# Side-chain changes in a minibinder against an ArsR/SmtB family transcription factor

The target is an ArsR/SmtB family transcription factor from Enterococcus faecium.

Target sequence: MNGHDRLKTELESLSDFLAALGDRKRQSILIRLLNEKSCHGLQVGELTDDTGLSRPAVSHHLKILKDADLLEVREEGTKNFYDKVHI

Starting binder sequence: DPDEILEEFREVVKQLPRNAYESGISLEDFRALLRIIKRKVRRAVRRLIGRAREDGGDDSEEEIEQLRRFMEKADEIFYQIIVKYEQQQQQ

Predicted complex (target, then binder):
């Protein structure tokens, strides 16, 4: 409860969502996830191979996209699989 | 301020066709991308309208109308972007 800002509005949430979407590298990651036909999702290593970004950079962008609800993550043991949000 | 957010929305979504085209996604997949974004925006706007009604401030009706106008303009932008991408795919 400490530091909880009850006054955060949906407008700020929408602005945060747009900021998360507005980065070209993050857009490329999201687009790669959309191109993936399987329902399995992709691991960070596969995204680094496909985008040419470093693993820490991909992991950082994935966290931002996840926090913006633009992707889903599934944990299987120590592995994380990332997929686009489903409608 | 909804007008500032609309300009941010315009900037972000107008960049999508170029990035998507350079990535080679189909029109079908581009429509799917915009559908995801559109659903999120519509949901957020509905929540904002609901909150404005619940708070019942002096200008809640004006705030709600501003939010509806935002959604109308956003829908126009979505349409323009789909048409633009469709034209690029037909080249």
């Amino acid at each position: 409860m400490n530091g909880h800002d009850r006054l955060k509005t949906e407008l700020e949430s929408l602005s945060d969502f747009l900021a998360a979407l507005g980065d070209r590298k993050r857009q490329s990651i999201l687009i790669r996830l959309l191109n993936e036909k399987s329902c399995h999702g992709l691991q960070v290593g596969e995204l680094t191979d496909d985008t040419g970004l470093s693993r820490p950079a991909v992991s950082h962008h994935l966290k931002i996209l996840k926090d913006a609800d633009l992707l889903e993550v599934r944990e299987e043991g120590t592995k994380n699989f990332y997929d686009k949000v489903h409608i | 301020d909804p007008d500032e957010i609309l300009e941010e929305f315009r900037e972000v979504v107008k960049q999508l066709p170029r990035n998507a085209y350079e990535s080679g996604i189909s029109l079908e997949d581009f429509r799917a991308l915009l559908r995801i974004i559109k659903r999120k925006v519509r949901r957020a706007v509905r929540r904002l309208i609901g909150r404005a009604r619940e708070d019942g401030g002096d200008d809640s009706e004006e705030e709600i109308e501003q939010l509806r106008r935002f959604m109308e303009k956003a829908d126009e932008i979505f349409y323009q972007i789909i048409v633009k991408y469709e034209q690029q795919q037909q080249q």

All structures and binding changes described here come from computed predictions of each variant's interface, not from measurement.

## Leu16 to Val and Asp29 to Glu

In the starting binder, the first incumbent, Leu16 of helix 1 rests against target Gln27, while Asp29 of helix 2 grazes target Leu34 and Asn35. With Val16 and Glu29, predicted association is disfavored relative to the incumbent. The candidate cannot be placed reliably on the target, so contacts offer no explanation.

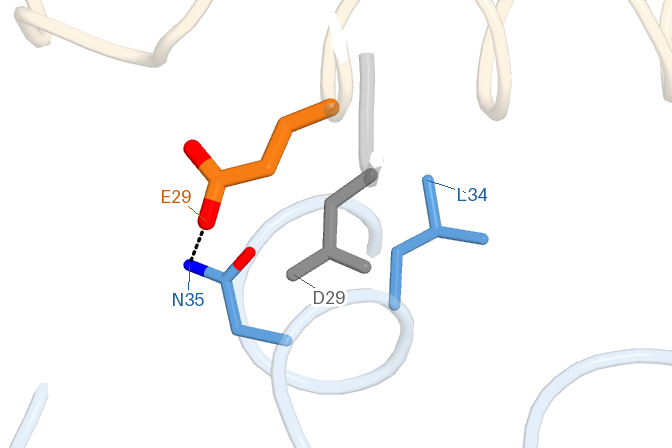
Binder Asp29 to Glu near target Leu34 and Asn35, with the old side chain gray, the new one orange and target residues blue. The close-ups each come from a single predicted structure, whose polar contacts are dashed; a bond that most other predictions lack is treated as absent in the text.

## Glu8 to Gln, Leu33 to Arg and Leu48 to Lys

Binder Glu8, in helix 1, hydrogen bonds to target Ser15 and touches Leu18. In helix 2, Leu33 meets target Leu30 and Leu34, and Leu48 meets target Glu10 and Leu11. As a result of the three changes, predicted affinity decreases sharply. No dependable complex emerges. Placing charges against target leucines is plausibly costly, although no change is isolated.

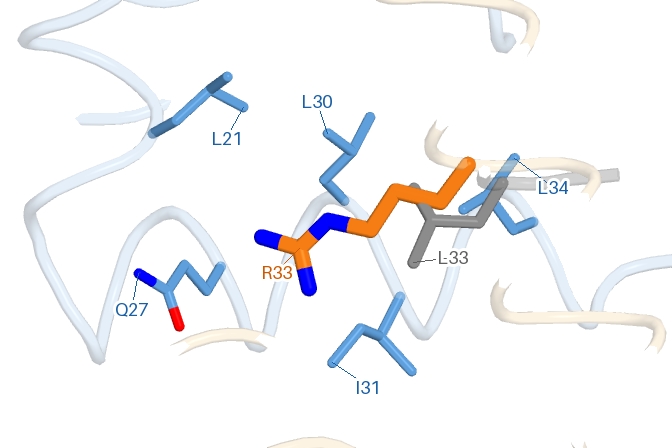
Binder Leu33 to Arg among target Leu21, Gln27, Leu30, Ile31 and Leu34.

## Val12 to Leu and Leu48 to Phe

Val12, in binder helix 1, sits against target Leu18, Leu21 and Gly22, and binder Leu48 against target Glu10 and Leu11. The affinity prediction for enlarging both is a decline from the incumbent. The bound arrangement is uncertain, but since both side chains remain hydrophobic, crowding at either site is a reasonable suspicion.

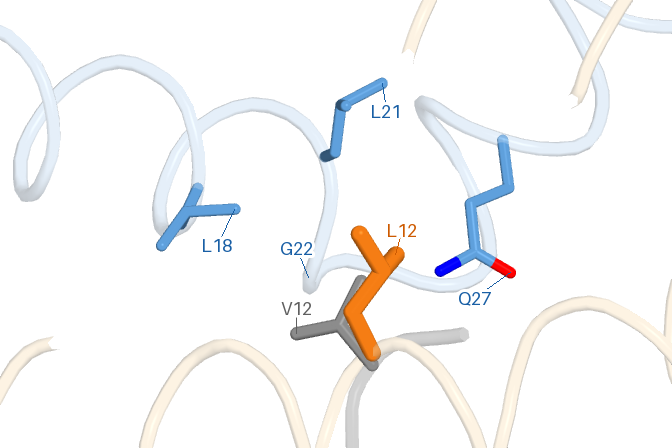
Binder Val12 to Leu beside target Leu18, Leu21, Gly22 and Gln27.

## Ala44 to Ser

Ala44, in binder helix 2, only brushes target Leu14. For the binder carrying serine here, predicted association is favored, and this candidate becomes the incumbent. Ser44 lies more firmly against target Leu14. No hydrogen bond to the target appears, so the benefit may come from a slightly larger side chain filling a gap.

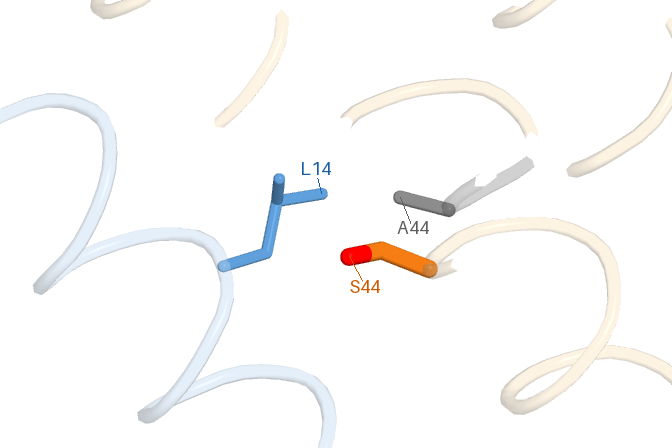
Binder Ala44 to Ser beside target Leu14.

## Leu16 to Phe and Leu33 to Pro

Binder Leu16 contacts target Gln27, and binder Leu33 covers target Leu30 and Leu34. With phenylalanine and proline in their places, computed affinity falls steeply. No trustworthy binding geometry results. Proline lacks the backbone hydrogen that a helix uses for bonding and may distort helix 2, though the phenylalanine could also contribute.

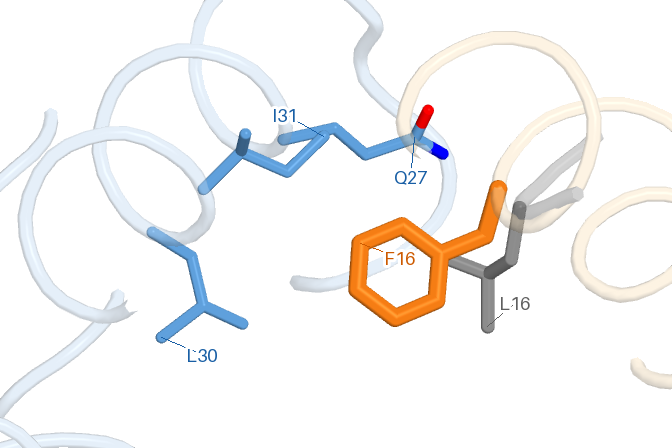
Binder Leu16 to Phe near target Gln27, Leu30 and Ile31.

## Phe9 to Ala, Asp29 to Leu and Phe70 to Ala

In the incumbent, Phe9 of helix 1 leans on target Leu18, Asp29 forms a salt bridge with target Lys37, and Phe70 of helix 3 skims target Leu14. The affinity forecast for this candidate is a large decline. Its position on the target is unresolved. Removing the aromatic rings may hollow out both the interface and the binder's core, and leucine cannot keep the salt bridge.

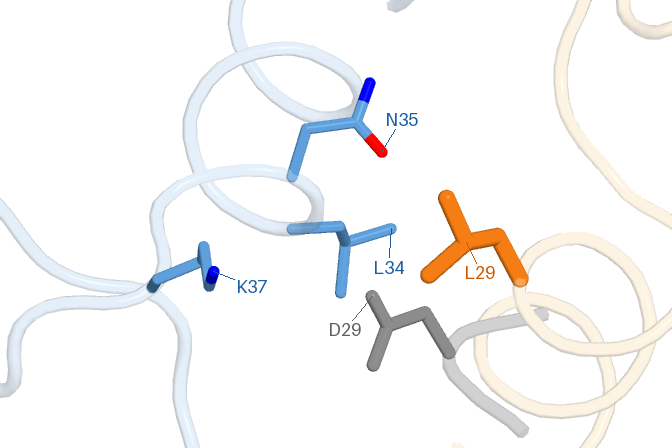
Binder Asp29 to Leu near target Leu34, Asn35 and Lys37.

## Glu8 to Gly, Val12 to Ala and Ile37 to Thr

Binder Glu8 engages target Ser15 and Leu18, binder Val12 meets target Leu18, Leu21 and Gly22, and Ile37 of helix 2 also reaches target Leu21. With all three replaced, modelled association is strongly disfavored. No reliable complex is obtained. Each change withdraws nonpolar surface from around the same target leucines, which probably leaves that patch poorly covered.

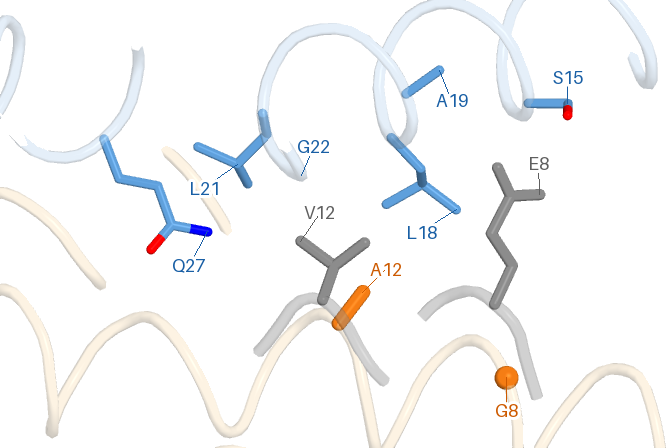
Binder Val12 to Ala and Glu8 to Gly, overlaid on the earlier design's pose, near target Ser15, Leu18, Leu21 and Gly22.

## Ser23 to Glu and Arg51 to Ile

Ser23, in binder helix 1, lightly touches target Ile31 and Asn35. Arg51, in helix 2, forms a salt bridge with target Glu10 but also lies against target Arg6. As a result of the two changes, predicted affinity increases, and both are carried forward.

Glu23 now rests on target Ile31, and Ile51 on target Arg6 and Leu7. Binder Asp55 gains a salt bridge to target Arg6, and binder Asn19 settles against target Arg24. Relief of repulsion between the arginines is a likely factor, but it cannot be separated from the added packing at position 23.

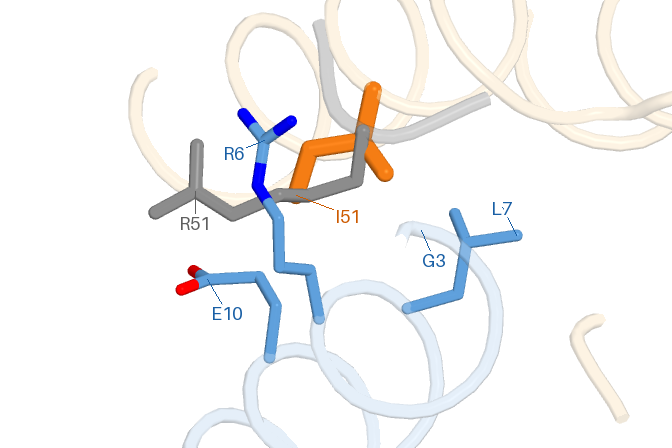
Binder Arg51 to Ile near target Gly3, Arg6, Leu7 and Glu10.

## Gln15 to Glu

Gln15, in binder helix 1, has only glancing contact with target Gly22 and Gln27. The affinity prediction for glutamate shows no real departure from the incumbent, which stays. Glu15 still just reaches target Gln27 and forms no salt bridge with nearby Arg24, suggesting a peripheral position.

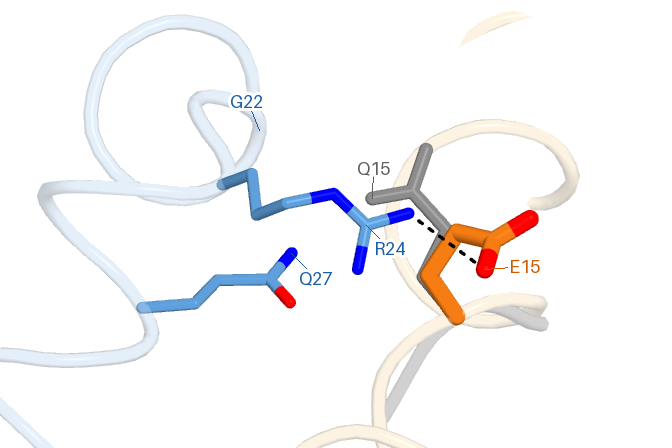
Binder Gln15 to Glu near target Gly22, Arg24 and Gln27.

## Asn19 to Leu

Asn19, in binder helix 1, hydrogen bonds to target Arg24 and Gln27. For the binder carrying leucine, predicted association is on par with the incumbent, and the change is not kept. Leu19 lies against target Gln27, which gains a hydrogen bond from the backbone of binder Val12, while binder Asp29 settles on target Leu34. These contacts may offset the lost bonds.

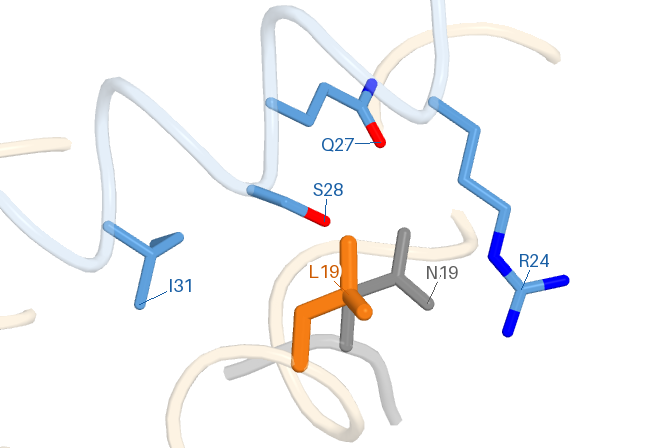
Binder Asn19 to Leu near target Arg24, Gln27, Ser28 and Ile31.

## Leu16 to Phe, Arg39 to Ala and Leu48 to His

Binder Leu16 touches target Gln27, Arg39 of helix 2 lies along target Ile87, and binder Leu48 spans target Leu7, Glu10 and Leu11. Following the three changes, expected affinity decreases greatly.

Phe16 adds contact with target Leu21, and binder Glu63 with target Leu7, but Ala39 scarcely reaches target Ile87 and His48 loses target Leu11. Binder Glu8 also leaves target Leu18, and binder Glu54 loses its salt bridge to target Arg6. The more polar histidine may suit the leucine patch poorly, although the losses are too widespread to assign to one change.

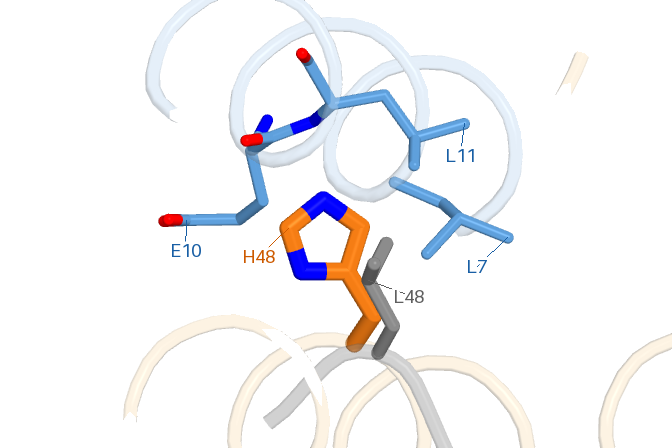
Binder Leu48 to His beside target Leu7, Glu10 and Leu11.

## Asp29 to Glu, Ser44 to Lys and Arg47 to Lys

Along binder helix 2, Asp29 pairs with target Lys37, Ser44 touches target Leu14, and Arg47 pairs with target Glu10. Computed affinity for this candidate shows essentially no departure from the incumbent, which is retained.

Lys44 hydrogen bonds to target Ser13 and stretches over Leu14 and Phe17, and binder Lys47 preserves the charge pair. However, the salt bridges from binder position 29 to target Lys37 and from binder Lys40 to target Asp69 disappear. Gains and losses appear to cancel.

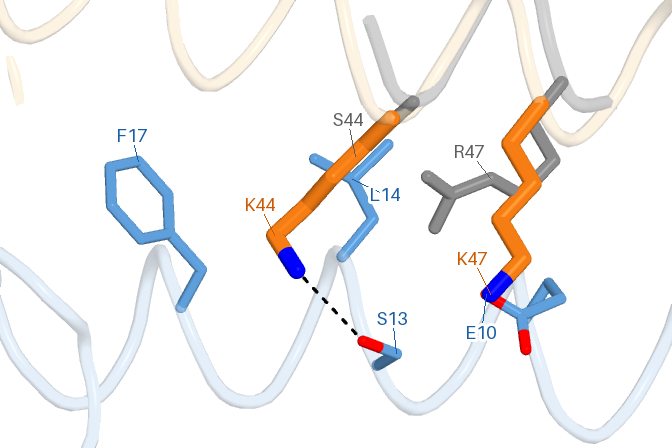
Binder Ser44 to Lys and Arg47 to Lys near target Glu10, Ser13, Leu14 and Phe17.

## Ala20 to Thr, Leu48 to Gln and Phe70 to Asn

In the binder, Ala20 of helix 1 grazes target Ile31, Leu48 covers target Leu7, Glu10 and Leu11, and Phe70 rests on target Leu14. With all three made polar, predicted association is heavily disfavored. No credible bound structure is found, but amides are probably poor substitutes for hydrophobic groups facing these leucines.

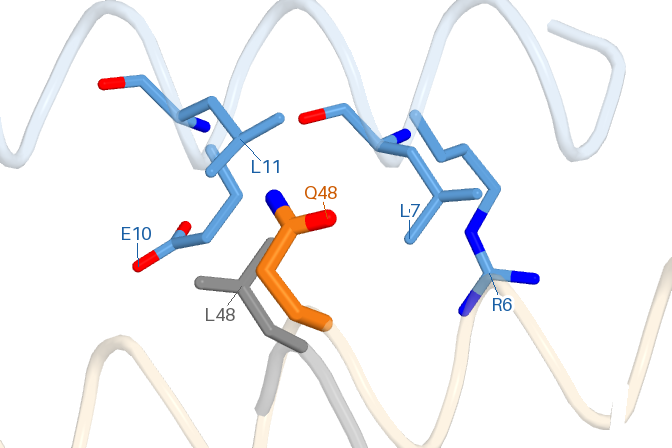
Binder Leu48 to Gln, overlaid on the earlier design's pose, near target Arg6, Leu7, Glu10 and Leu11.

## Phe9 to Arg

Binder Phe9 sets its ring against target Leu18. As a result of the change to arginine alone, predicted affinity drops sharply. Arg9 hydrogen bonds to target Ser15 and touches Leu18 and Ala19, yet binder Ile5 loses target Leu14, and binder Glu8 loses target Ser15 and Leu18. The charged side chain seems to unseat this stretch of helix 1, costing more than its own contacts return.

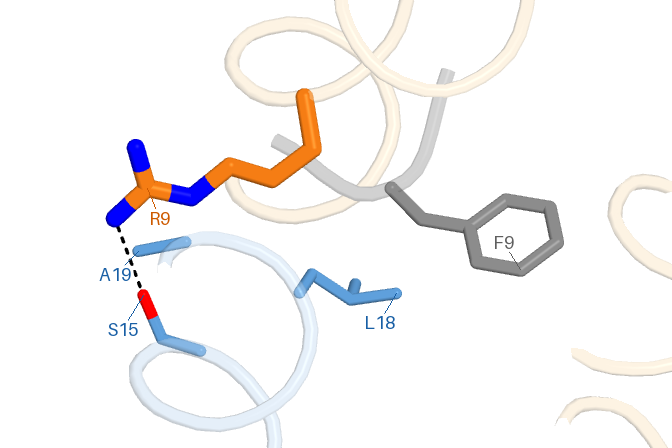
Binder Phe9 to Arg, with the old binder overlaid on the new pose, near target Ser15, Leu18 and Ala19.

## Asn19 to Asp and Arg47 to Thr

Binder Asn19 hydrogen bonds to target Arg24 and Gln27, and binder Arg47 forms a salt bridge with target Glu10. The affinity prediction for this pair of changes is a decline. Asp19 trades its hydrogen bonds for a salt bridge to target Arg24, while Thr47 touches target Glu10 without pairing its charge. Because leucine is tolerated at position 19, the lost charge at 47 is a plausible cause, though aspartate may carry its own penalty.

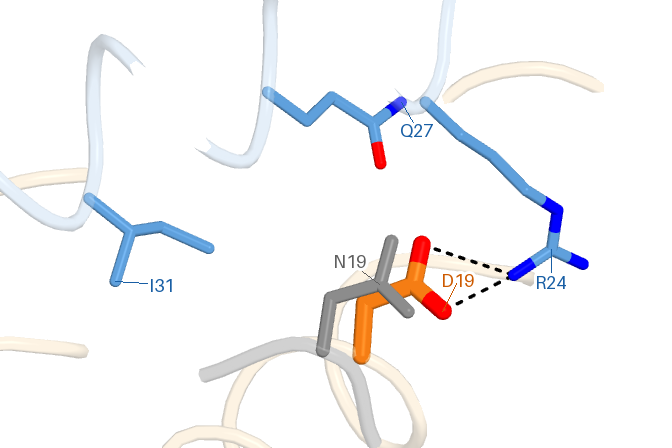
Binder Asn19 to Asp near target Arg24, Gln27 and Ile31.

## Glu8 to Gln, Lys40 to Gly and Glu63 to Phe

Binder Glu8 hydrogen bonds to target Ser15 and touches Leu18. Lys40, in helix 2, lies on target Phe17 and pairs with Asp69, while Glu63, in helix 3, hardly reaches target Leu7. For the binder carrying all three changes, predicted association is favored, and it becomes the incumbent.

Gln8 bonds to both the side chain and backbone of target Ser15, and Phe63 covers target Leu7 and Leu11. Gly40 gives up the salt bridge and most contact with target Phe17, while binder Ile36 gains target Lys84. The added hydrophobic cover and hydrogen bonding may outweigh the losses, but the individual contributions are unknown.

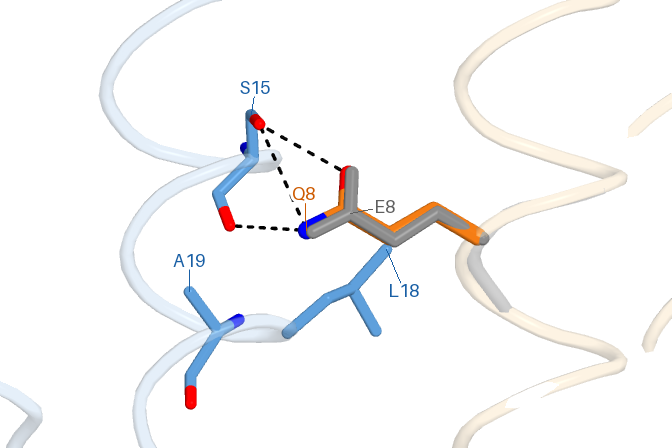
Binder Glu8 to Gln beside target Ser15, Leu18 and Ala19.

## Gln80 to Glu

Gln80, in binder helix 3, makes no persistent contact with the target. After the change to glutamate, predicted affinity holds, and the incumbent stays. Glu80 also finds no partner, so the position is probably too remote for its charge to matter.

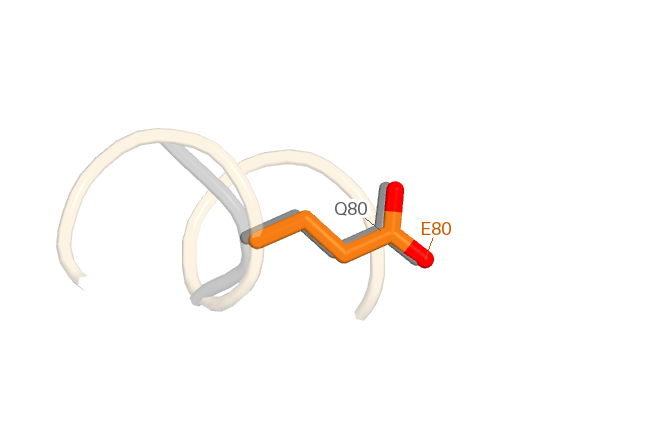
Binder Gln80 to Glu, with no target residue close enough to be drawn.

## Ile37 to Leu

Binder Ile37 rests against target Leu21. The affinity forecast for its isomer leucine is a decline, and the change is discarded. Leu37 still meets target Leu21, and binder Asp1 gains contact with target Leu11, so the contacts do not explain the result. The site may be sensitive to side-chain branching.

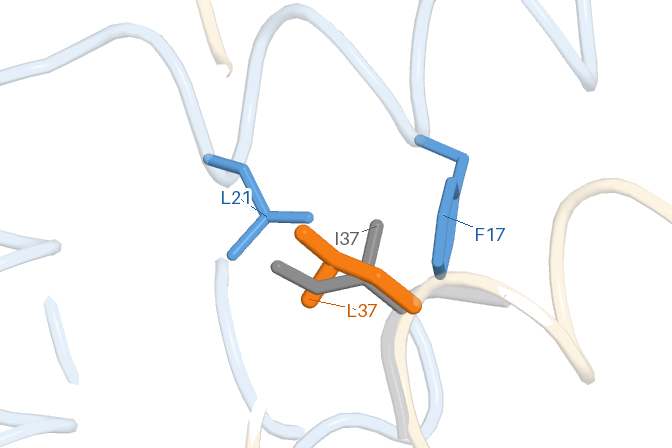
Binder Ile37 to Leu beside target Phe17 and Leu21.

## The resulting design

The best design overall carries Glu8 to Gln, Ser23 to Glu, Lys40 to Gly, Ala44 to Ser, Arg51 to Ile and Glu63 to Phe. Its predicted binding is far better than that of the start, and its interface is modelled with confidence.

Final binder sequence: DPDEILEQFREVVKQLPRNAYEEGISLEDFRALLRIIKRGVRRSVRRLIGIAREDGGDDSEEFIEQLRRFMEKADEIFYQIIVKYEQQQQQ

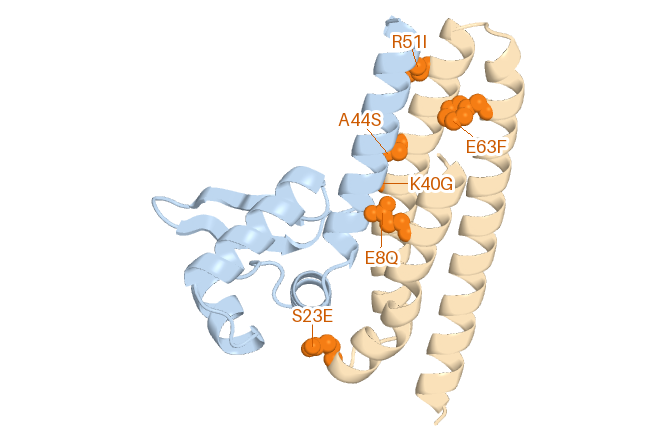
The whole final complex, with the target pale blue, the binder pale orange and side chains that differ from the start as orange spheres.

## What the predictions favor

The predictions favor hydrophobic cover along the target's exposed leucines. Binder Leu48, Ile51 and Phe63 gather around target Leu7 and Leu11. Binder Ile5, Phe9, Val12 and Ile37 follow target Leu14, Leu18 and Leu21, while binder Leu33 meets target Leu34 and binder Ile36 meets target Val85 and Ile87. Single changes support phenylalanine over arginine at 9, isoleucine over leucine at 37 and serine over alanine at 44. The other preferences are inferred from combined changes or from contacts alone.

Around this strip, the favored design supplies polar partners: Gln8 for target Ser15, a positive side chain at 47 for target Glu10, Arg43 for target Asp69, and acidic residues at 22, 29 and 54 for target Arg24, Lys37 and Arg6, respectively. Binder positions 15, 19 and 80 show some latitude.

The predictions argue against charging or shrinking the central hydrophobic residues, placing proline in helix 2, or setting a positive charge beside target Arg6. Leucine is the safer choice at binder positions 16, 33 and 48, since every candidate replacing one of them fares worse, although always in company with other changes.